Q: The target is the copper chaperone CopZ, from the Terrabacteria group: MAELTTTVLSTSGMHCRSCSMMIDMTLSDLEGVQASQTDLASGKTEVAYDPDVVNLDDIRAAIRGAGYDVE

The starting antibody Fv, numbered sequentially along each chain, is: VH: QVQLQQSGPELVKPGASVKISCKASGYDFTRRTMNWVKQRPGQGLEWIGRIFVLSDFVNYSEKFKGKATLTADKSSSTAYMHLSSLTSVDSAVYFCARLVLVRSGGTGASYWGQGTSVTVSS VL: DILLTQSPAILSVSPGERVSLSCRASQSIENYLHWYQQRTNGSPRPLIKYATTLVSGIPSRFSGSGSGTDFTLNINSVESEDIADYFCQQNFLGQITFGAGTKLELK

Predicted structure:
């Protein structure tokens, strides 16, 4: 059983209060992501995921697909 | 195994409302979204919206704002869609679905309910 | 909303033929385009994700191509089990849209 990895990503392009909820909703549907928490004020998205199932490039692609920038 | 079990067929009069249920099992219902999709004969599929159950955040298609209301009951793992002011164009099969984002090299599994037929007849 | 236009609406083919199904988006959706198959009385199932990625368990005769606004689903040798409706779906910018579908029939 693989351990979950927790990573913090820098996200931007959030122009409304629901934007952080859109990021977390989008990531909730990505296979291998256990949980996420996006903070509008700091521009940080914390993600807990199974690295044997999903990688950071997949997570970044999901965030960009929702319309937001991520580093 | 993921299962989505929808409520049975509805036959209703124009102007009425209907509430369709979708009971989920086999996964963490609260941490995921539930999507609703409309299918009319010969018309293909139309996305109605999705609810992120954990936060009760709902993302609607613009076409269905004011027509559909999505809710969820965490304790029963059941999602609901309420359709108001029904007319003949609302006659369709409605699906609940878990639309999983594909990871690189992944299966892209999607899980659909069996569909609920709504017939609006005068 | 981003509109997806599928063509043709109906395609009649013989077993073994190669077919191509088109999906066009009203604006660029990059590669956020997915293809589904729906057999009569069945629920939709995914075939292709992100325009080109074959879903695990789907036969290799299925392939996808395109990006931006123009996308194609190919079946390189149609089998009788492939008789179904085929839908494209996009999920760009937090919205989901489906095309109207292409019905694939046998002659």
């Amino acid at each position: 059983m693989a351990e979950l990895t927790t990573t913090v990503l820098s996200t931007s392009g959030m122009h409304c209060r629901s934007c952080s909820m859109m990021i977390d909703m989008t990531l909730s549907d990505l296979e291998g992501v256990q949980a996420s928490q996006t903070d509008l004020a700091s521009g940080k998205t914390e993600v807990a995921y199974d690295p044997d199932v999903v990688n950071l490039d997949d997570i970044r692609a999901a965030i960009r697909g929702a319309g937001y920038d991520v580093e | 195994q993921v299962q989505l079990q929808q409520s049975g067929p509805e036959l209703v009069k124009p102007g009425a409302s209907v509430k369709i249920s979708c009971k989920a099992s086999g996964y963490d219902f609260t941490r995921r979204t539930m999507n609703w999709v409309k299918q009319r004969p010969g018309q293909g599929l139309e996305w109605i919206g999705r609810i992120f159950v954990l936060s009760d955040f709902v993302n609607y298609s613009e076409k269905f704002k004011g027509k559909a209301t999505l809710t969820a009951d965490k304790s029963s793992s059941t999602a609901y869609m309420h359709l108001s002011s029904l007319t003949s164009v609302d006659s369709a099969v409605y699906f609940c679905a878990r639309l999983v984002l594909v990871r690189s090299g992944g299966t892209g599994a999607s899980y659909w309910g069996q569909g609920t037929s709504v017939t609006v007849s005068s | 909303d981003i509109l997806l236009t599928q063509s043709p609406a109906i395609l009649s083919v013989s077993p073994g033929e190669r077919v191509s199904l088109s999906c066009r988006a009203s604006q660029s959706i990059e590669n956020y385009l997915h293809w589904y198959q729906q057999r009569t009385n069945g629920s939709p199932r995914p075939l292709i994700k992100y325009a080109t990625t074959l879903v695990s368990g789907i036969p290799s005769r299925f392939s996808g191509s395109g990006s931006g606004t123009d996308f194609t689903l190919n079946i390189n040798s149609v089998e009788s089990e492939d008789i179904a409706d085929y839908f494209c779906q996009q999920n760009f910018l937090g919205q989901i849209t489906f095309g109207a579908g292409t019905k694939l029939e046998l002659k």

A: Every structure and binding effect discussed here is a computed prediction, not a measurement.

Q: In CDR-L1, VL Tyr32 lies against target Gly65 and hydrogen-bonds to the backbone there and at Ala61. What does p.Tyr32Leu do?

A: Predicted binding is unchanged, and the starting design remains the parent. Leucine only grazes Gly65, while VH Arg103 gains contact with target Asp58. The tyrosine's hydrogen bonds appear dispensable.

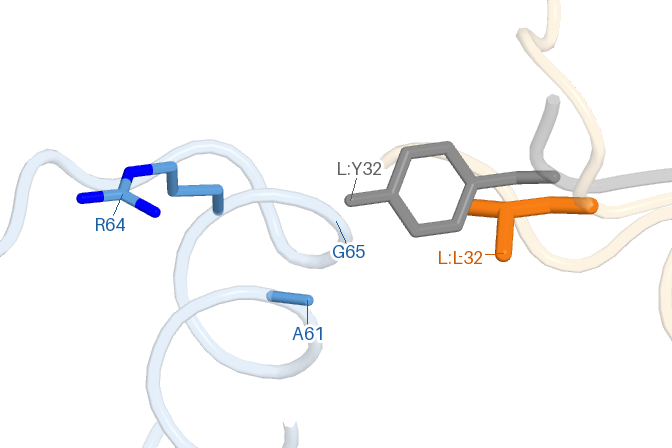
VL p.Tyr32Leu near Ala61, Arg64 and Gly65, with the old side chain gray, the new one orange and target residues blue. Dashes in these pictures mark polar contacts in a single prediction; the description keeps to bonds found in a majority of the models.

Q: VH Arg50, in CDR-H2, rests on target Met25. How does p.Arg50Leu fare?

A: It scores below the parent. Leucine still reaches Met25, but VH Asn59 loses that methionine and VH Phe57 loses target Ser18. Arginine may help position its neighbors.

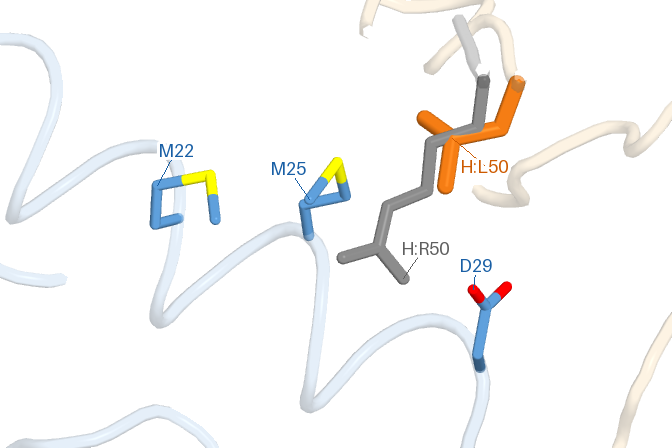
VH p.Arg50Leu with target Met22, Met25 and Asp29.

Q: VH Ser55, in the same loop, has no consistent target contact. What about p.Ser55Phe?

A: The variant scores level with the parent and is not kept. The ring meets target Met21 and Asp24, but a nonpolar group beside a carboxylate probably gains little.

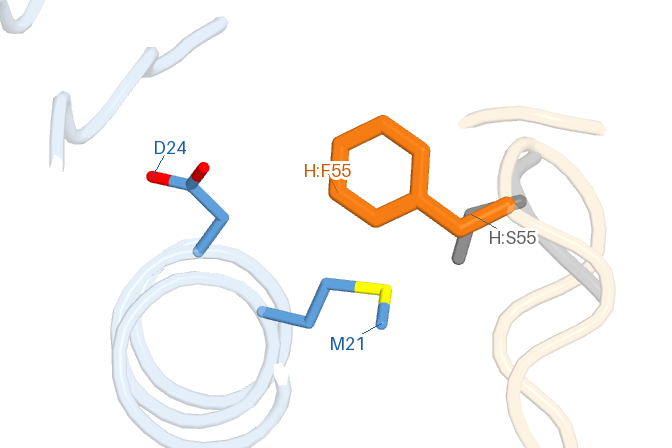
VH p.Ser55Phe with target Met21 and Asp24.

Q: In CDR-H1, VH Thr33 touches target Met25 and Asp29, hydrogen-bonding to Asp29 through both side chain and backbone. In CDR-H3, VH Leu101 makes a backbone-to-backbone bond with Asp29. What follows from p.Thr33Gly + p.Leu101Asp?

A: This is a far poorer predicted binder, with no reliable placement on the target. Glycine removes threonine's hydroxyl and aspartate adds charge near an acidic patch, but this variant cannot separate their effects.

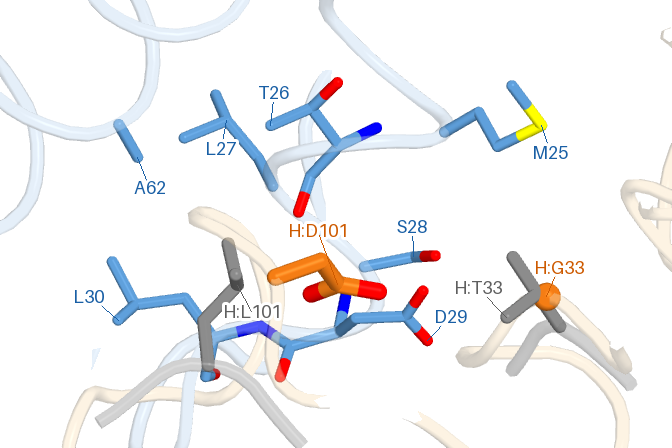
VH p.Thr33Gly + p.Leu101Asp overlaid on the parent's pose, near target Met25, Asp29 and Leu30.

Q: VH Phe57, in CDR-H2, covers target Ser18, Met21, Met22 and Met25, while VH Ser55 has no regular partner. And p.Ser55Phe + p.Phe57Asn?

A: Predicted binding is reduced. Asn57 retains only Met25, Phe55 finds no lasting contact, and VH Asn59 loses Met25. Since p.Ser55Phe alone is neutral, the likely cause is removing the ring from the methionines.

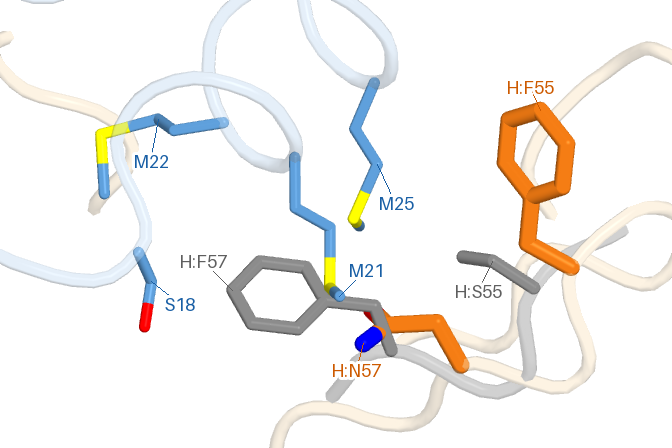
VH p.Ser55Phe + p.Phe57Asn with target Ser18, Met21, Met22 and Met25.

Q: VH Leu99, in CDR-H3, just brushes target Asp29. What is the effect of p.Leu99Arg?

A: It is predicted to diminish binding. Arginine forms a salt bridge with target Glu31, but the backbone of VH Ser104 loses its hydrogen bond to target Asp58. The new pairing may come at the cost of shifting the loop.

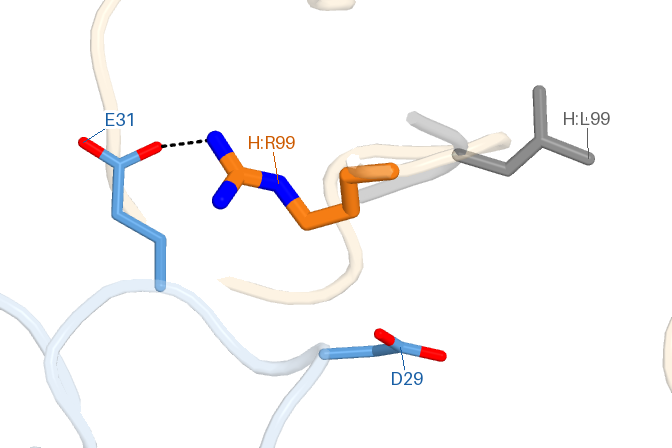
VH p.Leu99Arg with target Asp29 and Glu31.

Q: Back at the unengaged VH Ser55, how does p.Ser55Lys compare?

A: It is a better predicted binder and becomes the parent. Lysine lies along target Met21, forms a salt bridge with Asp24 and hydrogen-bonds to Gln37, although VL Tyr32 loses its bond to target Gly65. Like phenylalanine, it offers the methionine a nonpolar surface, but its charged tip can also satisfy the polar neighbors, which probably explains the gain.

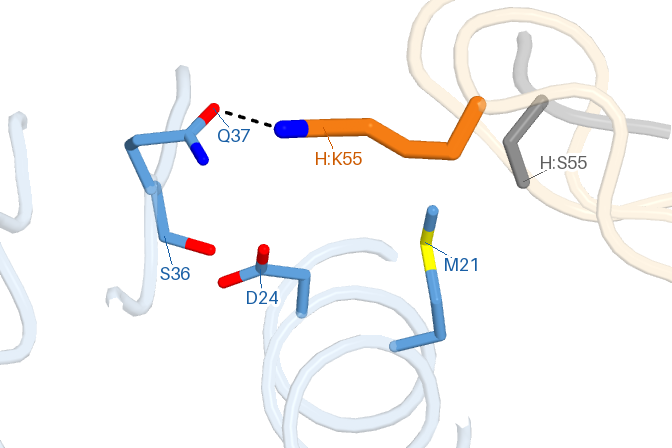
VH p.Ser55Lys with target Met21, Asp24, Ser36 and Gln37.

Q: VH Arg32, in CDR-H1, hydrogen-bonds to the target backbone at Ser28 and Val33. What happens with p.Arg32Lys?

A: Predicted binding is about the same, so arginine stays. Lysine holds only Ser28, and VH Arg50 loses a salt bridge it makes with target Asp29 in this parent. Neither loss seems costly.

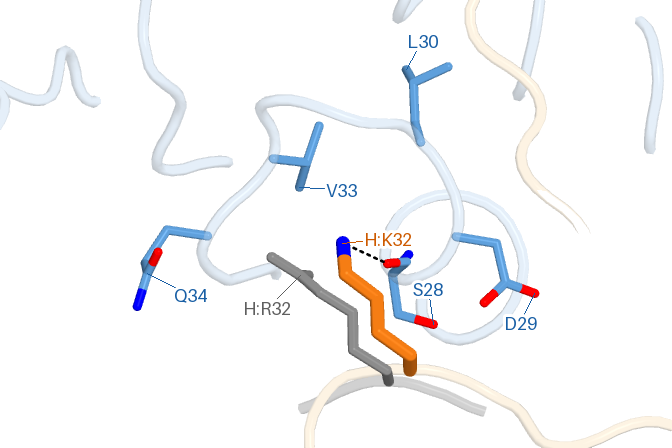
VH p.Arg32Lys with target Ser28, Asp29 and Val33.

Q: VH Phe52, in CDR-H2, sits against target Asp24, Met25 and Ser28. VH Leu101 now bonds backbone to backbone with both Asp29 and Glu31. What of p.Phe52Tyr + p.Leu101Asp?

A: The variant scores above the parent, and both mutations carry forward. Tyr52 keeps the same partners. Asp101 preserves the backbone bonds and adds contact with target Leu30, while VL Phe92 loses touch with target Gly65. Neither mutation can be credited alone. Still, aspartate is tolerated here, which casts suspicion on p.Thr33Gly in the earlier pair.

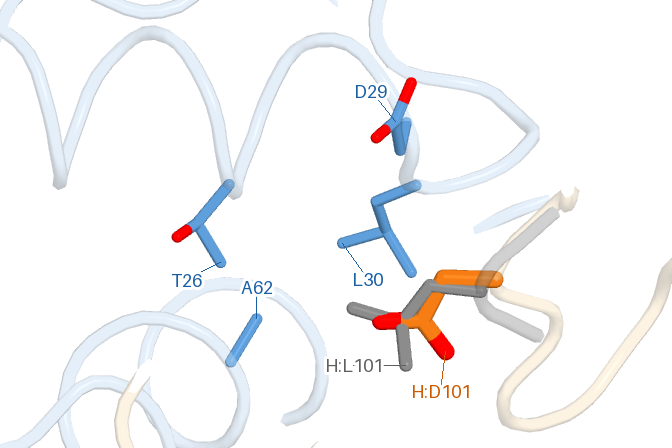
VH p.Leu101Asp with target Thr26, Asp29, Leu30 and Ala62.

Q: VH Ser104, in CDR-H3, hydrogen-bonds to target Asp58. Where does p.Ser104His leave things?

A: It is predicted to boost binding, making this the new parent. Histidine keeps a hydrogen bond to Asp58 and also leans against it. The ring plausibly helps by adding contact surface without giving up the polar pairing.

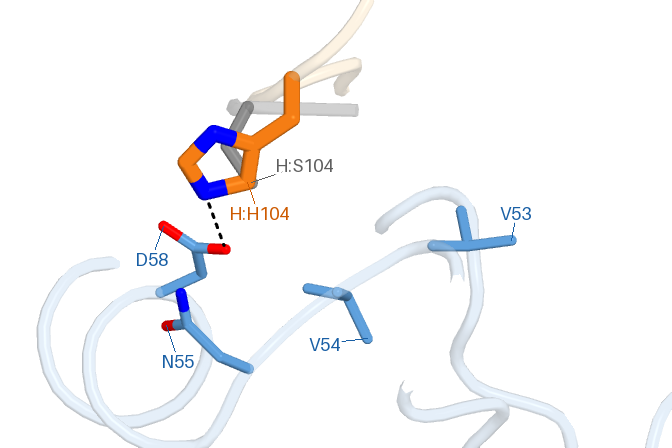
VH p.Ser104His with target Val53, Asn55 and Asp58.

Q: In this parent, VH Arg32 still bonds to the backbone of target Ser28 and Val33. How does p.Arg32Lys do here?

A: Predicted binding is again unchanged, and arginine is retained. Lysine keeps Ser28 and lets go of Val33, suggesting that either basic side chain serves.

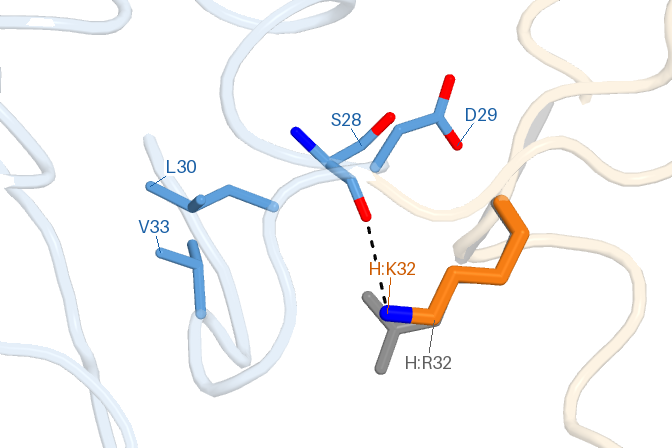
VH p.Arg32Lys with target Ser28, Asp29, Leu30 and Val33.

Q: VH Phe57 spans target Ser18, Met21, Met22 and Met25. What does p.Phe57Ser give?

A: A much poorer predicted binder, with no dependable binding pose. Flexible methionine side chains fit well around aromatic rings, and a small polar serine probably leaves them uncovered, in keeping with the asparagine variant.

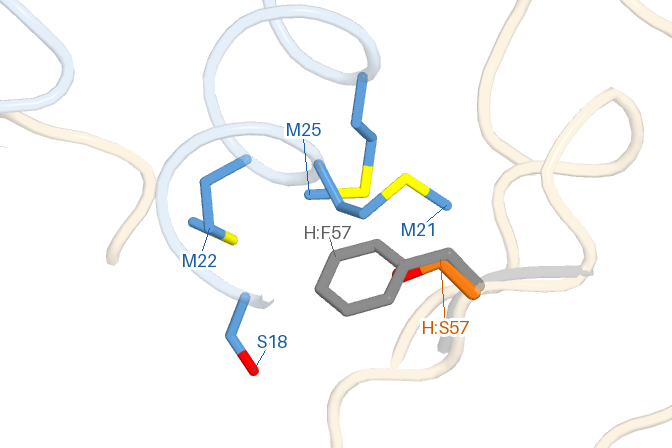
VH p.Phe57Ser overlaid on the parent's pose, with target Ser18, Met21, Met22 and Met25.

Q: VH Arg103, in CDR-H3, lies across target Leu30, Asp58, Ala61 and Ala62. How about p.Arg103Tyr?

A: It scores far below the parent, and its position on the target becomes uncertain. Arginine can bend along nonpolar residues while placing positive charge near an aspartate. A stiff, neutral ring presumably cannot do both.

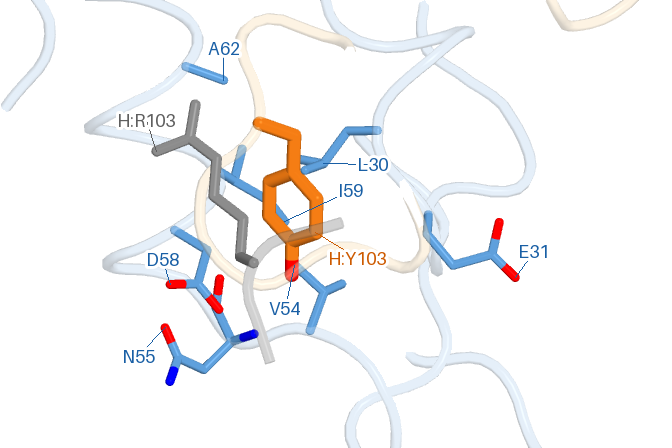
VH p.Arg103Tyr overlaid on the parent's pose, near target Leu30, Asp58 and Ala62.

Q: VH Asp101 touches target Leu30 and pairs its backbone with Asp29 and Glu31. What comes of p.Asp101Pro?

A: Predicted binding is sharply reduced. Proline makes no stable contact, and the interface rearranges. VH Arg32 trades target Val33 for Asp29, VH Arg31 picks up Gln34, VH Asn59 loses Met22 and VH Val100 loses Glu31. Proline has no backbone NH and restricts loop shape, so it likely breaks the pairing that leucine and aspartate both support.

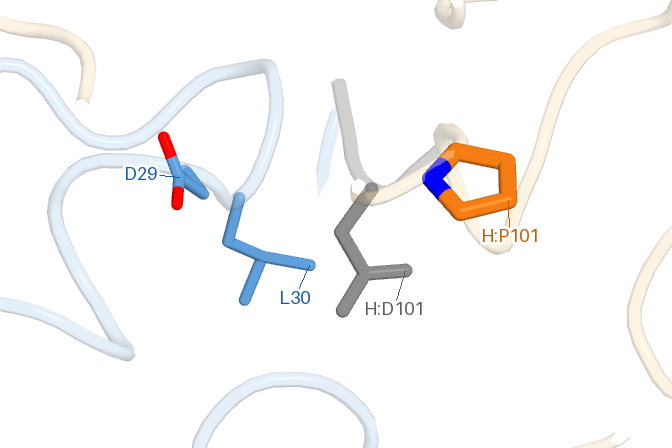
VH p.Asp101Pro with target Asp29 and Leu30.

Q: VH Thr33 touches target Met25 and hydrogen-bonds to Asp29, and VH Val100, in CDR-H3, rests on Glu31. What about p.Thr33Arg + p.Val100Trp?

A: The pair is predicted to diminish binding greatly, and no convincing pose emerges. Both replacements are much bulkier and may crowd the interface, but either could be responsible.

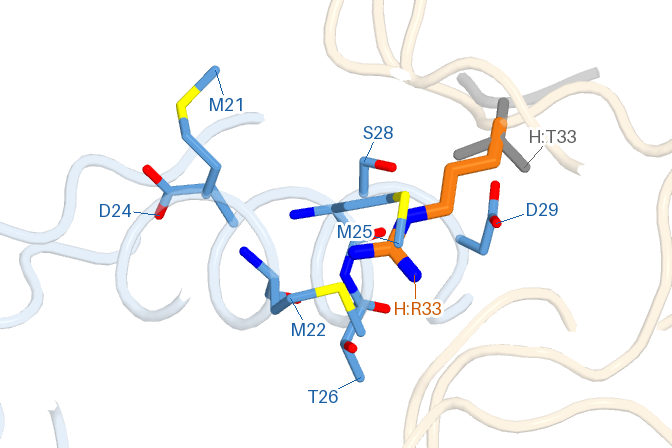
VH p.Thr33Arg overlaid on the parent's pose, near target Met25, Ser28 and Asp29.

Q: VH Asp101 engages target Asp29, Leu30 and Glu31, while VH His104 bonds to and leans on Asp58. How does p.Asp101Glu + p.His104Ser compare?

A: It scores below the parent. Glu101 keeps aspartate's contacts, whereas Ser104 retains only the hydrogen bond. New backbone bonds link VH Gly105 to target Val53, and VH Thr107 and Gly108 to Glu31, but VH Val102 loses Glu31 and VH Arg103 loses Ala62. Undoing the earlier histidine gain could explain the drop, leaving glutamate's own effect unclear.

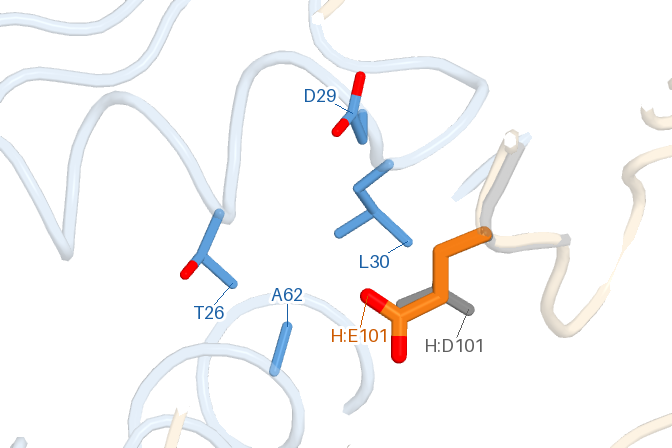
VH p.Asp101Glu with target Thr26, Asp29, Leu30 and Ala62.

Q: VH Arg50 still lies against target Met25. What does p.Arg50His do?

A: Predicted binding is greatly reduced, with no trustworthy pose. Histidine, like leucine, lacks arginine's reach and steady positive charge, which may matter near target Asp29. The Met25 contact alone does not explain so large a loss.

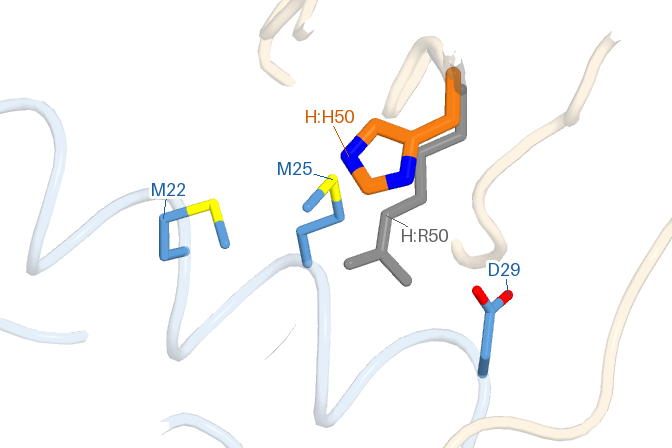
VH p.Arg50His overlaid on the parent's pose, with target Met22, Met25 and Asp29.

Q: Which design comes out best overall?

A: The one carrying VH p.Phe52Tyr + p.Ser55Lys + p.Leu101Asp + p.Ser104His. It is a far better predicted binder than the start, with a confidently modelled interface.

Its sequence is: VH: QVQLQQSGPELVKPGASVKISCKASGYDFTRRTMNWVKQRPGQGLEWIGRIYVLKDFVNYSEKFKGKATLTADKSSSTAYMHLSSLTSVDSAVYFCARLVDVRHGGTGASYWGQGTSVTVSS VL: DILLTQSPAILSVSPGERVSLSCRASQSIENYLHWYQQRTNGSPRPLIKYATTLVSGIPSRFSGSGSGTDFTLNINSVESEDIADYFCQQNFLGQITFGAGTKLELK

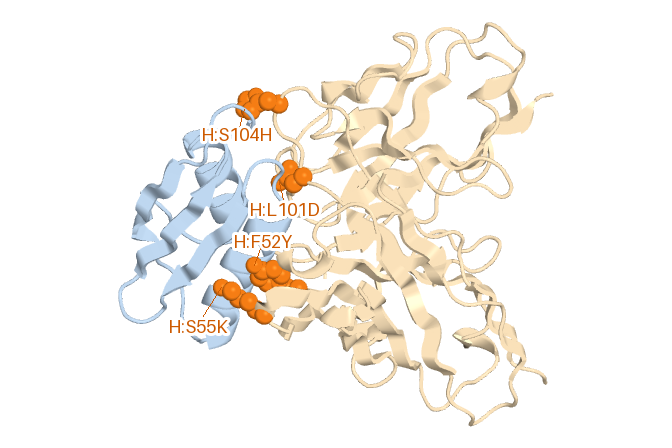
The whole final complex, with the target pale blue, the binder pale orange and side chains that differ from the start as orange spheres.

Q: What does this target want from a binder?

A: The predictions favor aromatic cover for its helical methionine patch, Met21, Met22 and Met25, supplied by VH Phe57 with a ring at VH 52 alongside. Around its acidic residues they favor lysine at VH 55 for Asp24, arginine at VH 50 and threonine at VH 33 near Asp29, and flexible arginine at VH 103 plus hydrogen-bonding histidine at VH 104 for Asp58. VH 101 should allow backbone pairing with target Asp29 and Glu31. VH 32 accepts arginine or lysine, and VL 32 tyrosine or leucine.

They disfavor small polar residues at VH 57, leucine or histidine at VH 50, proline at VH 101 and tyrosine at VH 103. Replacing VH Thr33 looks risky, though it is only changed in pairs. Positive charge needs the right placement too: arginine at VH 99 gains a salt bridge yet reduces predicted binding.